Side-chain swaps in a minibinder against a CBS domain-containing protein

The target was a CBS domain-containing protein from a Poribacteria bacterium, or possibly one domain of it. Its site was a largely helical surface, with hydrophobic side chains set among polar and charged ones.

Target sequence: MDARAMYSPISSLSFHKPITVETGASVPDVILCMQEGDPNHERGTGCILVVKEKQLIGIVTERDLMQKVIGKNLDANDVIVNTIMTESPDSLMIDDPIAFALNIMHFDRCRHVPLVDENQVPVGIVSSRDIVAYSAEFLKMDNNQIDGER

Starting binder, 92 residues: MSPEELAKEINKFLEEHGLDKEFGISVEVEDDHVVIRFPEYGLTVTLTKEEAKKLLEFLEEYEPEFSSIKNPFIKLFRFLLTIAEVFRELNN

Here is the predicted structure of the unmutated complex.
Amino acid sequence: MDARAMYSPISSLSFHKPITVETGASVPDVILCMQEGDPNHERGTGCILVVKEKQLIGIVTERDLMQKVIGKNLDANDVIVNTIMTESPDSLMIDDPIAFALNIMHFDRCRHVPLVDENQVPVGIVSSRDIVAYSAEFLKMDNNQIDGER
Amino acid sequence: MSPEELAKEINKFLEEHGLDKEFGISVEVEDDHVVIRFPEYGLTVTLTKEEAKKLLEFLEEYEPEFSSIKNPFIKLFRFLLTIAEVFRELNN
Repeated sequence: MDARAMYSPISSLSFHKPITVETGASVPDVILCMQEGDPNHERGTGCILVVKEKQLIGIVTERDLMQKVIGKNLDANDVIVNTIMTESPDSLMIDDPIAFALNIMHFDRCRHVPLVDENQVPVGIVSSRDIVAYSAEFLKMDNNQIDGER
Repeated sequence: MSPEELAKEINKFLEEHGLDKEFGISVEVEDDHVVIRFPEYGLTVTLTKEEAKKLLEFLEEYEPEFSSIKNPFIKLFRFLLTIAEVFRELNN
């Protein structure tokens, strides 16, 4: 029974609404989105989806900013998200098994997987932290020891 | 087995499967309890001596399955489910 949890659909998780920027967004705008996130949720993640005509075209992370802007000593005001993002990231739909997200995280060396509908429109983001929180629901332990808000 | 011996054997399992290094998982003894910490996820699991003993029994039983898993995220998920099985077993 419990081993079957990884075959459950991603919709079984408490995944998050996507935070998006449009194609051509400036790096300062991306940074602002990362800082502000969803004001009523635990969205302090460093992961932003890039869209064009509502469709997913890329993903940008804090690591991308560190490596491709700061690490290259570029003026962030002169950089657009398209030049630093991961283009065409592997994505899933909410009906896909949790195991598929774990596979993408391993093979792509990432902690976040975009969720899209059949038209490539972002509907969410799932993270390794979300999957661990889901597995923790089975642990029947002191809930003060489980913290999914970091 | 003492809580210290149980913690040592559970740590050995984590090391053999790379989970300690991949995710920074640690196992310590506090107040005669075995405490497993998952720092990346802000998760702490506290086990009684009886629960830790049962966990080690399941880890030994499931060792071939763990050895066949190549994906460390799937190993982590499977390890957490094994802990959950301990709680179900001892609370039923």

The binder laid its fourth helix along the site, from F73 near the target's M105 and H106 to F87 near the target's L139. From the binder's loops, N71 met the target's L102 and N103, while E40 and Y41 met the target's R111 and R129. A script chose the swaps, each made on the best design so far, the incumbent. All structures and effects on binding were computed, and should be read as plausible estimates rather than measurements.

1. With L to H at position 43, in its third strand, the binder was predicted to bind less readily, and the starting design stayed. The leucine had rested against the target's I146. The variant could not be placed reliably, so it was only an inference that a polar imidazole ring was a poor substitute in this hydrophobic contact.

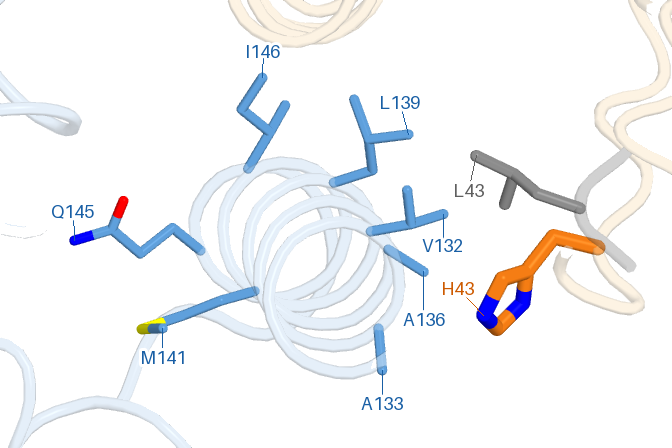
L to H at binder position 43, with the old side chain gray, the new one orange, and target residues including A136, L139 and I146 blue. Each close-up shows one of several predicted models, with close polar atoms joined by dashes; only those that persist from model to model count as bonds in the text.

2. The swap of R to Q at position 88, in the fourth helix, was predicted to be neutral for binding and was not kept. Arginine had held no steady contact, and glutamine only grazed the target's M1. The binder's F87 lost the target's M141 at no evident cost.

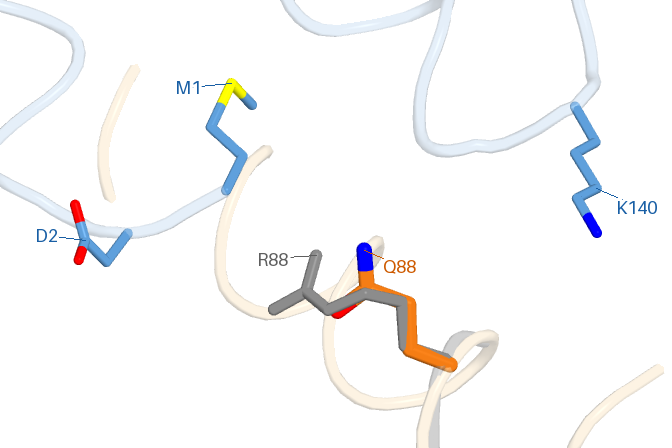
R to Q at binder position 88, with target residues M1, D2 and K140.

3. For I to M at position 83 together with F to L at position 87, the computed verdict was essentially unchanged binding, so the incumbent stood. Both lay late in the fourth helix and had leaned on the target's L139. Methionine now only brushed it, while leucine kept that contact and gave up the target's M141. This end of the helix seemed to tolerate some variation among hydrophobic side chains.

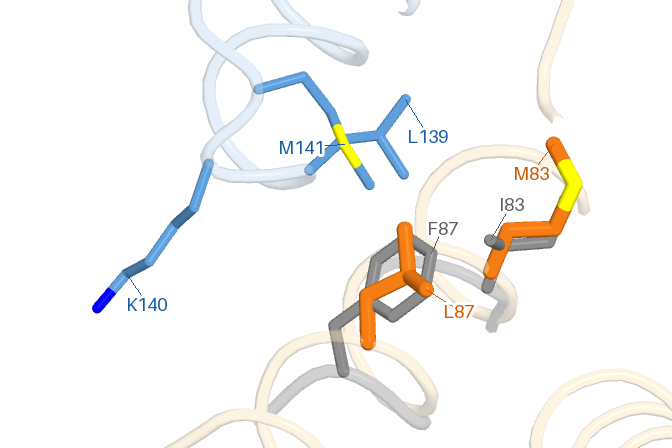
I to M at binder position 83 and F to L at 87, with target residues L139, K140 and M141.

4. After L to K at position 81, in the fourth helix, the modelled interface was far worse than the incumbent's, and the swap was dropped. Leucine had packed against the target's F138, whereas the lysine variant found no dependable fit. Putting a charged group into a nonpolar contact probably cost hydration that nothing repaid.

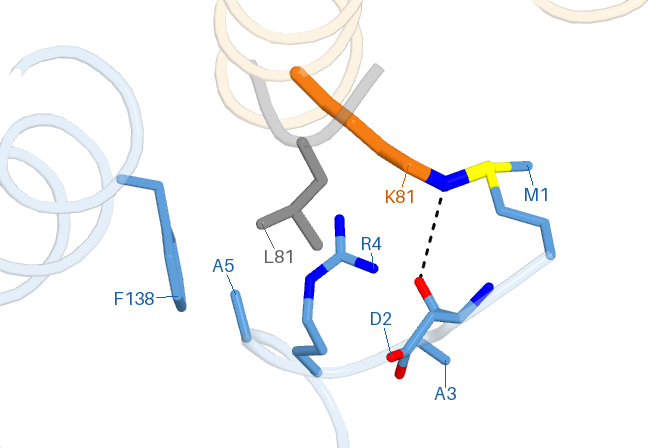
L to K at binder position 81, with target residues including D2, A5 and F138.

5. The variant with N to I at position 71, in the loop before the fourth helix, performed far worse than the incumbent in the prediction and was discarded. Asparagine had hydrogen-bonded to the target's N103 and L102 backbone while lying against its H106. No trustworthy complex emerged, but an isoleucine side chain can form neither bond, a likely reason for the loss.

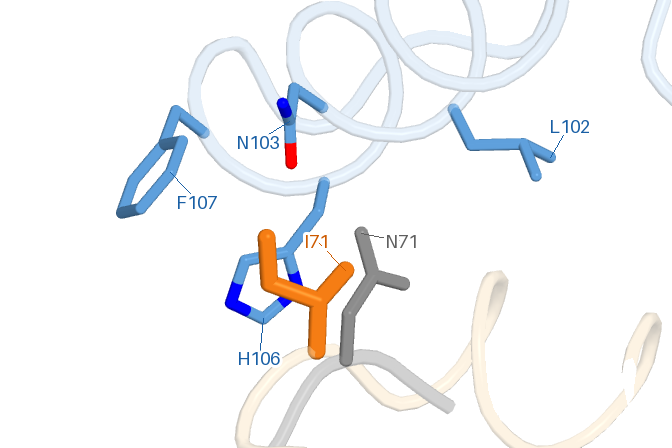
N to I at binder position 71, with target residues L102, N103, H106 and F107.

6. Carrying K to Q at position 54, in its third helix, the binder was expected to bind about as before, and the incumbent remained. Neither side chain steadily reached the target. Elsewhere the binder's F87 exchanged the target's M141 for N143, without apparent consequence.

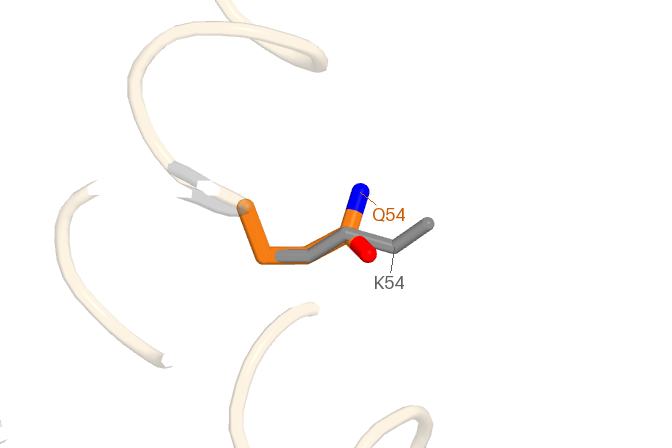
K to Q at binder position 54, with no target residue near enough to be drawn.

7. The swap of F to L at position 73, early in the fourth helix, was predicted to destabilize binding and was rejected. The ring had lain among the target's L102, M105, H106, R111 and S128, of which leucine reached only M105 and S128. The binder also lost the backbone hydrogen bond from Y41 to the target's R129, and the contact of F87 with the target's M141. Leucine was apparently too small to fill this pocket.

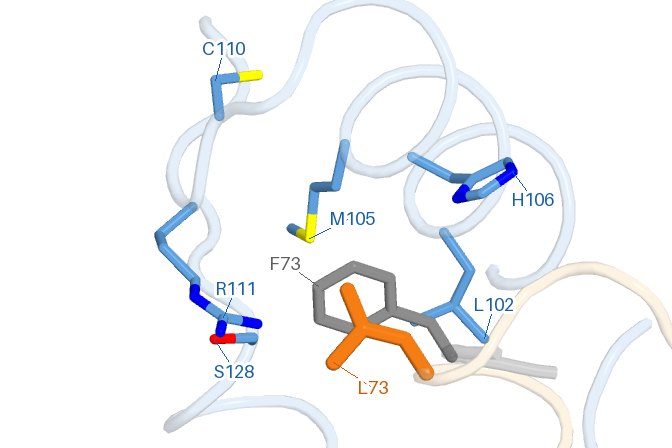
F to L at binder position 73, with target residues including L102, M105, H106, R111 and S128.

8. For F to H at position 73, the computed verdict was greatly reduced binding, and phenylalanine stayed. The variant had no credible placement in which to examine the pocket around the target's L102 and M105. Histidine is flat and aromatic, but smaller and more polar. Together with the leucine result, this suggested that the pocket needed both bulk and a nonpolar face.

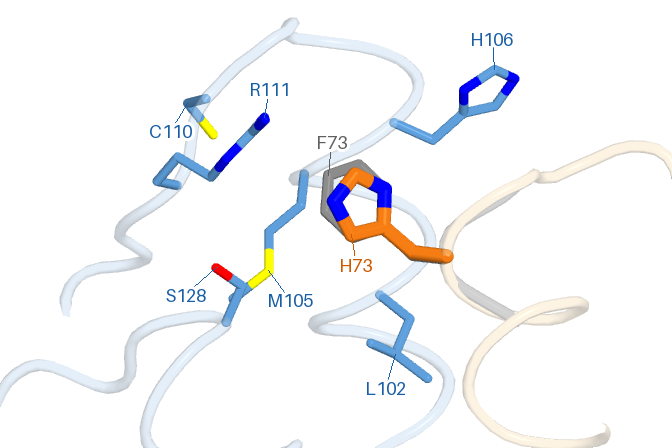
F to H at binder position 73, with target residues including L102, M105, H106, R111 and S128.

9. With I to Y at position 83, the modelled interface was far poorer than the incumbent's, and the swap was abandoned. Isoleucine had sat against the target's L139, while the tyrosine variant's arrangement was uncertain. Since flexible methionine had been tolerated in trial 3, the rigid ring or its hydroxyl may have been hard to accommodate.

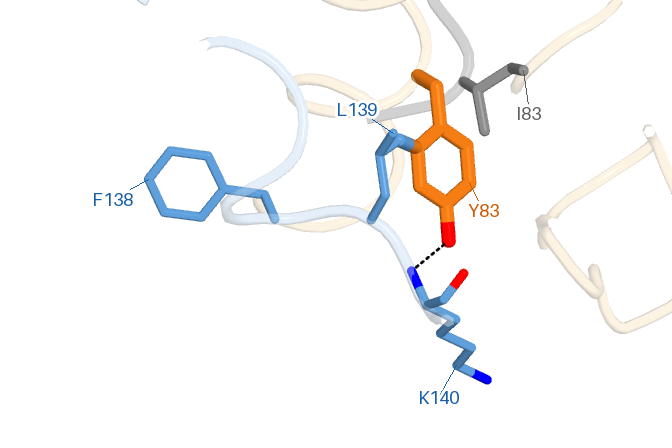
I to Y at binder position 83, with target residues F138, L139 and K140.

10. The variant with L to I at position 80, midway along the fourth helix, was predicted to outperform the incumbent and replaced it. Leucine had touched the target's V132 and S135, and isoleucine touched its S135 and L139. The binder's F87 lost the target's M141. Moving the side chain's branch point preserved size and hydrophobicity, so the gain plausibly came from a closer match of shape.

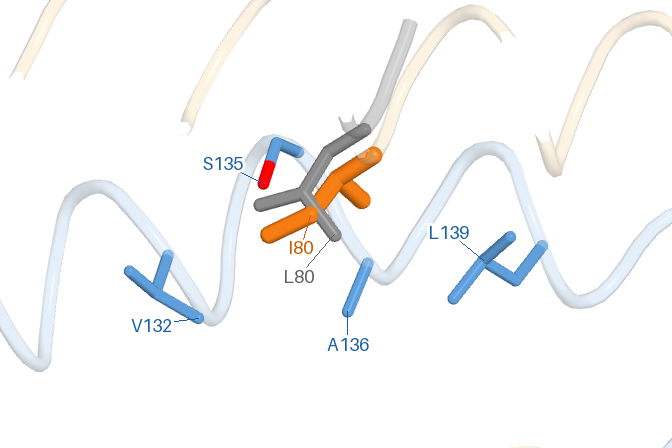
L to I at binder position 80, with target residues V132, S135, A136 and L139.

11. Given A to D at position 84, in the fourth helix, and N to M at position 91, in the terminal loop, the binder was predicted to bind less readily. Neither swap was kept. Alanine had fitted against the target's F138 and L139; aspartate lost F138 and lay near the like charge of the target's D142. Position 91 traded a hydrogen bond to the target's N144 for packing on its Q145. Charge repulsion may have outweighed a new salt bridge from the binder's R88 to that same D142, though the swaps were not tested apart.

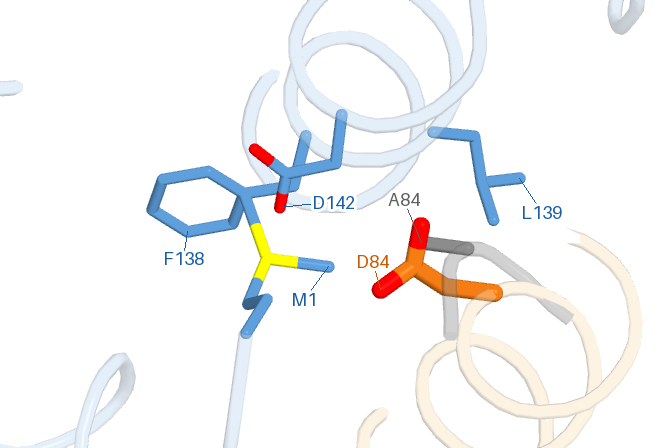
A to D at binder position 84, with target residues M1, F138, L139 and D142.

12. The pairing of G to T at position 42, in the third strand, with N to T at position 71 was computed to be strongly destabilizing for binding and was set aside. Glycine had only skimmed the target's R129 and G148, and the variant gave no reliable structure of the complex. Threonine, though polar, may have been too short to reproduce the asparagine's hydrogen bonds. Added bulk at position 42 could also have been responsible.

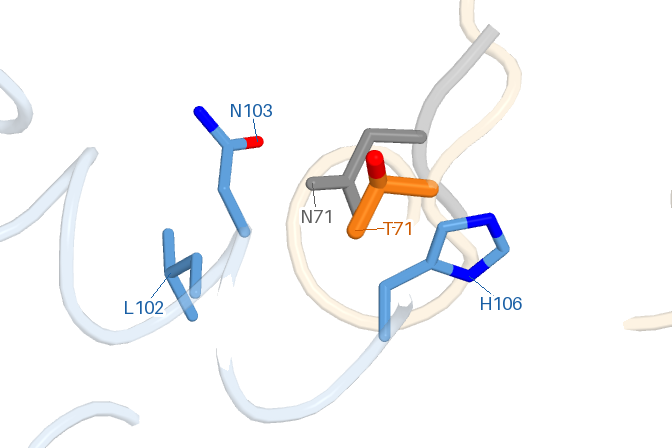
N to T at binder position 71, with target residues L102, N103 and H106.

13. For L to M at position 81, the predicted verdict was improved binding, and M81 joined I80 in a new incumbent. Methionine kept leucine's contact with the target's F138 and extended to its D2 and S135. Lysine, also long and flexible, had fared badly here, so extra reach seemed useful when it came without a charge.

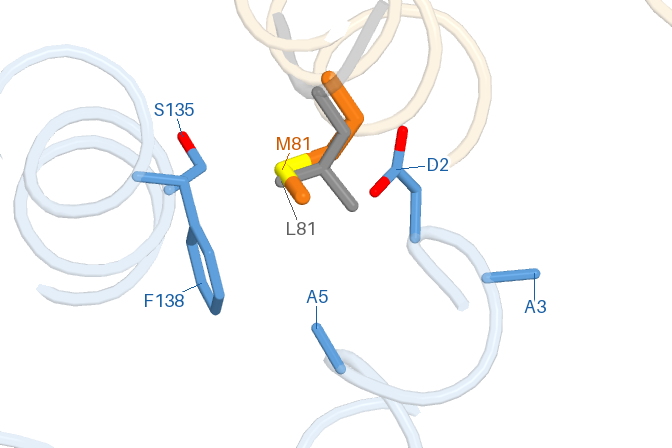
L to M at binder position 81, with target residues including D2, S135 and F138.

14. After N to R at position 71 and L to W at position 76, in the fourth helix, the modelled interface was far worse than the incumbent's, and both swaps were dropped. Asparagine had bonded to the target's L102 and N103, and leucine had covered its V132. The new contacts could not be established. Both replacements were much larger, and either might have crowded the interface.

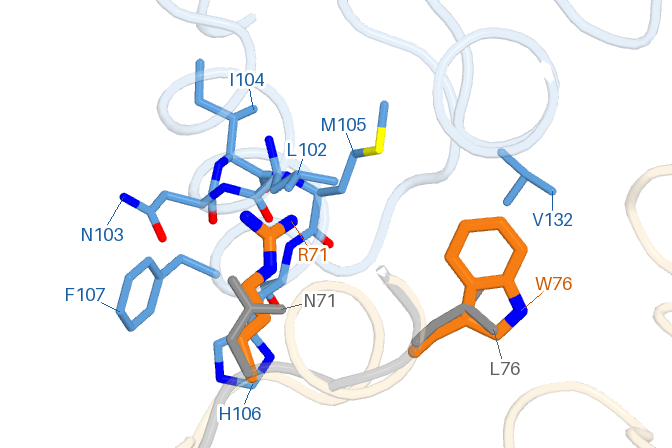
N to R at binder position 71 and L to W at 76, with target residues including L102, N103, H106 and V132.

15. The variant with Y to F at position 41, in a loop, and L to V at position 76 performed far worse than the incumbent in the prediction and was not retained. Phenylalanine still lay against the target's S128 and V132, but lacked tyrosine's hydrogen bond to that serine and its packing and backbone hydrogen bond with the target's R129. The shorter valine no longer held the target's V132, and the binder's I80, which touched V132 in the incumbent, lost it too. Either the missing polar bonds or the thinner packing could have explained the decline.

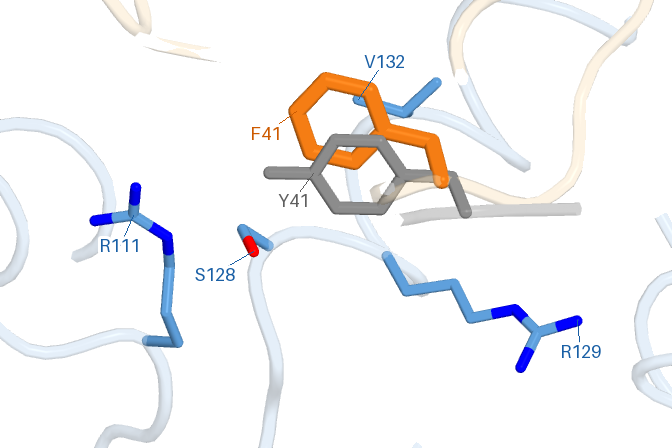
Y to F at binder position 41, with target residues R111, S128, R129 and V132.

16. With F to I at position 87, the binder was expected to bind much as before, and the incumbent held. Isoleucine made only glancing contact with the target's L139, where the ring had packed, and the binder's I80 also lost that residue. The contacts did not explain why these losses cost so little.

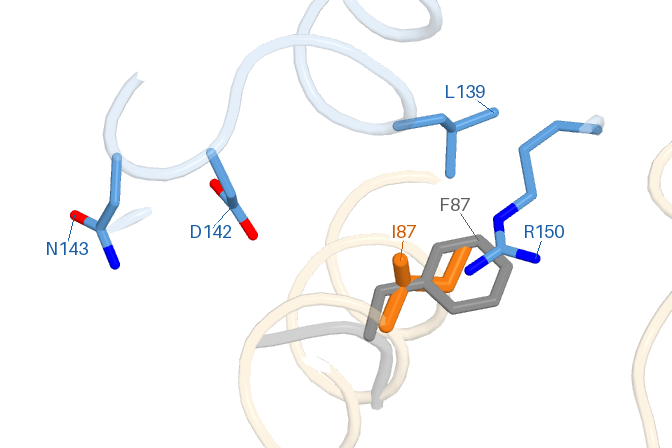
F to I at binder position 87, with target residues L139, D142, N143 and R150.

17. The swap of T to I at position 46, in the third strand, was computed to be neutral for binding and was not carried forward. Threonine had lacked a steady partner, and isoleucine scarcely reached the target's Q145 and D147. The binder's R78 and E85 picked up the target's M1, and its F87 the target's D142, while its M81 lost the target's D2. These rearrangements brought no clear net benefit.

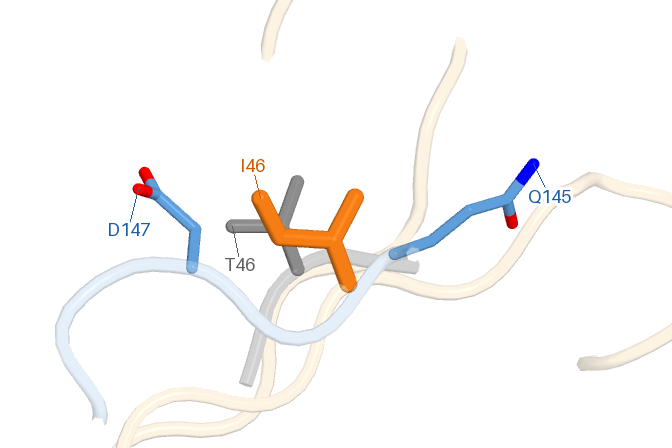
T to I at binder position 46, with target residues Q145 and D147.

18. For Y to F at position 41 with R to M at position 78, in the fourth helix, the predicted verdict was improved binding, and both swaps were kept. Phenylalanine gave up tyrosine's hydrogen bonds but stayed against the target's S128, R129 and V132. Methionine lay on the target's M1, whereas arginine had had no steady contact. The binder shifted: its Y62 packed against that same M1, its Y62 and E85 hydrogen-bonded to the M1 backbone, and its M81 lost the target's D2. Neither swap could be credited alone, but the result suggested that valine at position 76 had been the larger liability in trial 15.

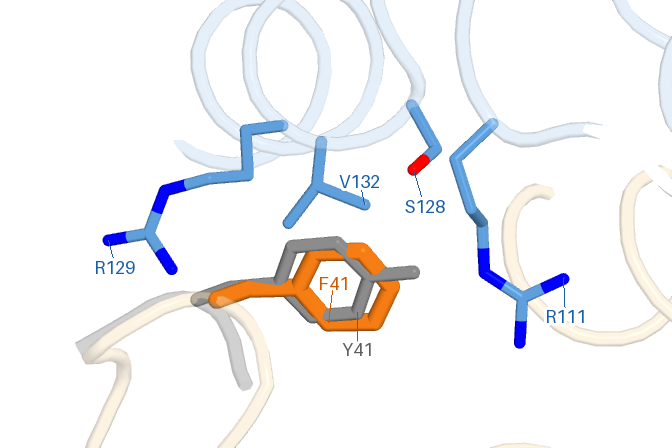
Y to F at binder position 41, with target residues R111, S128, R129 and V132.

The best design overall came from trial 18 and carried Y to F at position 41, R to M at position 78, L to I at position 80 and L to M at position 81. It was predicted to bind far better than the starting design, and its interface was modelled with confidence.

Final binder: MSPEELAKEINKFLEEHGLDKEFGISVEVEDDHVVIRFPEFGLTVTLTKEEAKKLLEFLEEYEPEFSSIKNPFIKLFMFIMTIAEVFRELNN

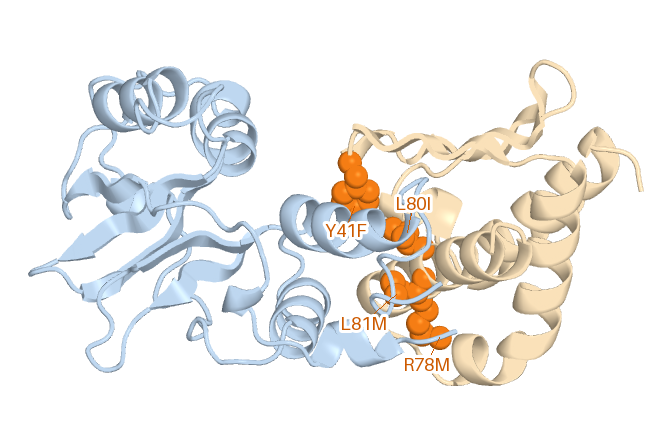
The whole final complex, with the target pale blue, the binder pale orange, and side chains that differ from the start as orange spheres.

The predictions favored a hydrophobic helical face held by a few well-placed polar contacts. At binder position 71 they favored asparagine, bonded to the target's L102 backbone and N103. Every variant that replaced it fared far worse, although only isoleucine was tried alone. Position 73 was best served by a large nonpolar ring, position 80 by isoleucine against the target's V132, S135 and L139, and position 81 by methionine against its S135 and F138. Leucine at 76 and alanine at 84 appeared worth keeping, on the evidence of paired swaps, and phenylalanine at 41 and methionine at 78 were favored as a pair. The broad packing of the binder's F77 and the salt bridge from its E40 to the target's R111 were present at start and finish, but never tested.

The predictions disfavored histidine at binder positions 43 and 73, leucine at 73, lysine at 81 and tyrosine at 83, and less certainly an acid at 84 or valine or tryptophan at 76. The swaps tried at 46, 54, 87 and 88 made little difference. Overall, they favored adjusting the shape and reach of nonpolar side chains while preserving the asparagine's hydrogen bonds and keeping new charges off the packed face.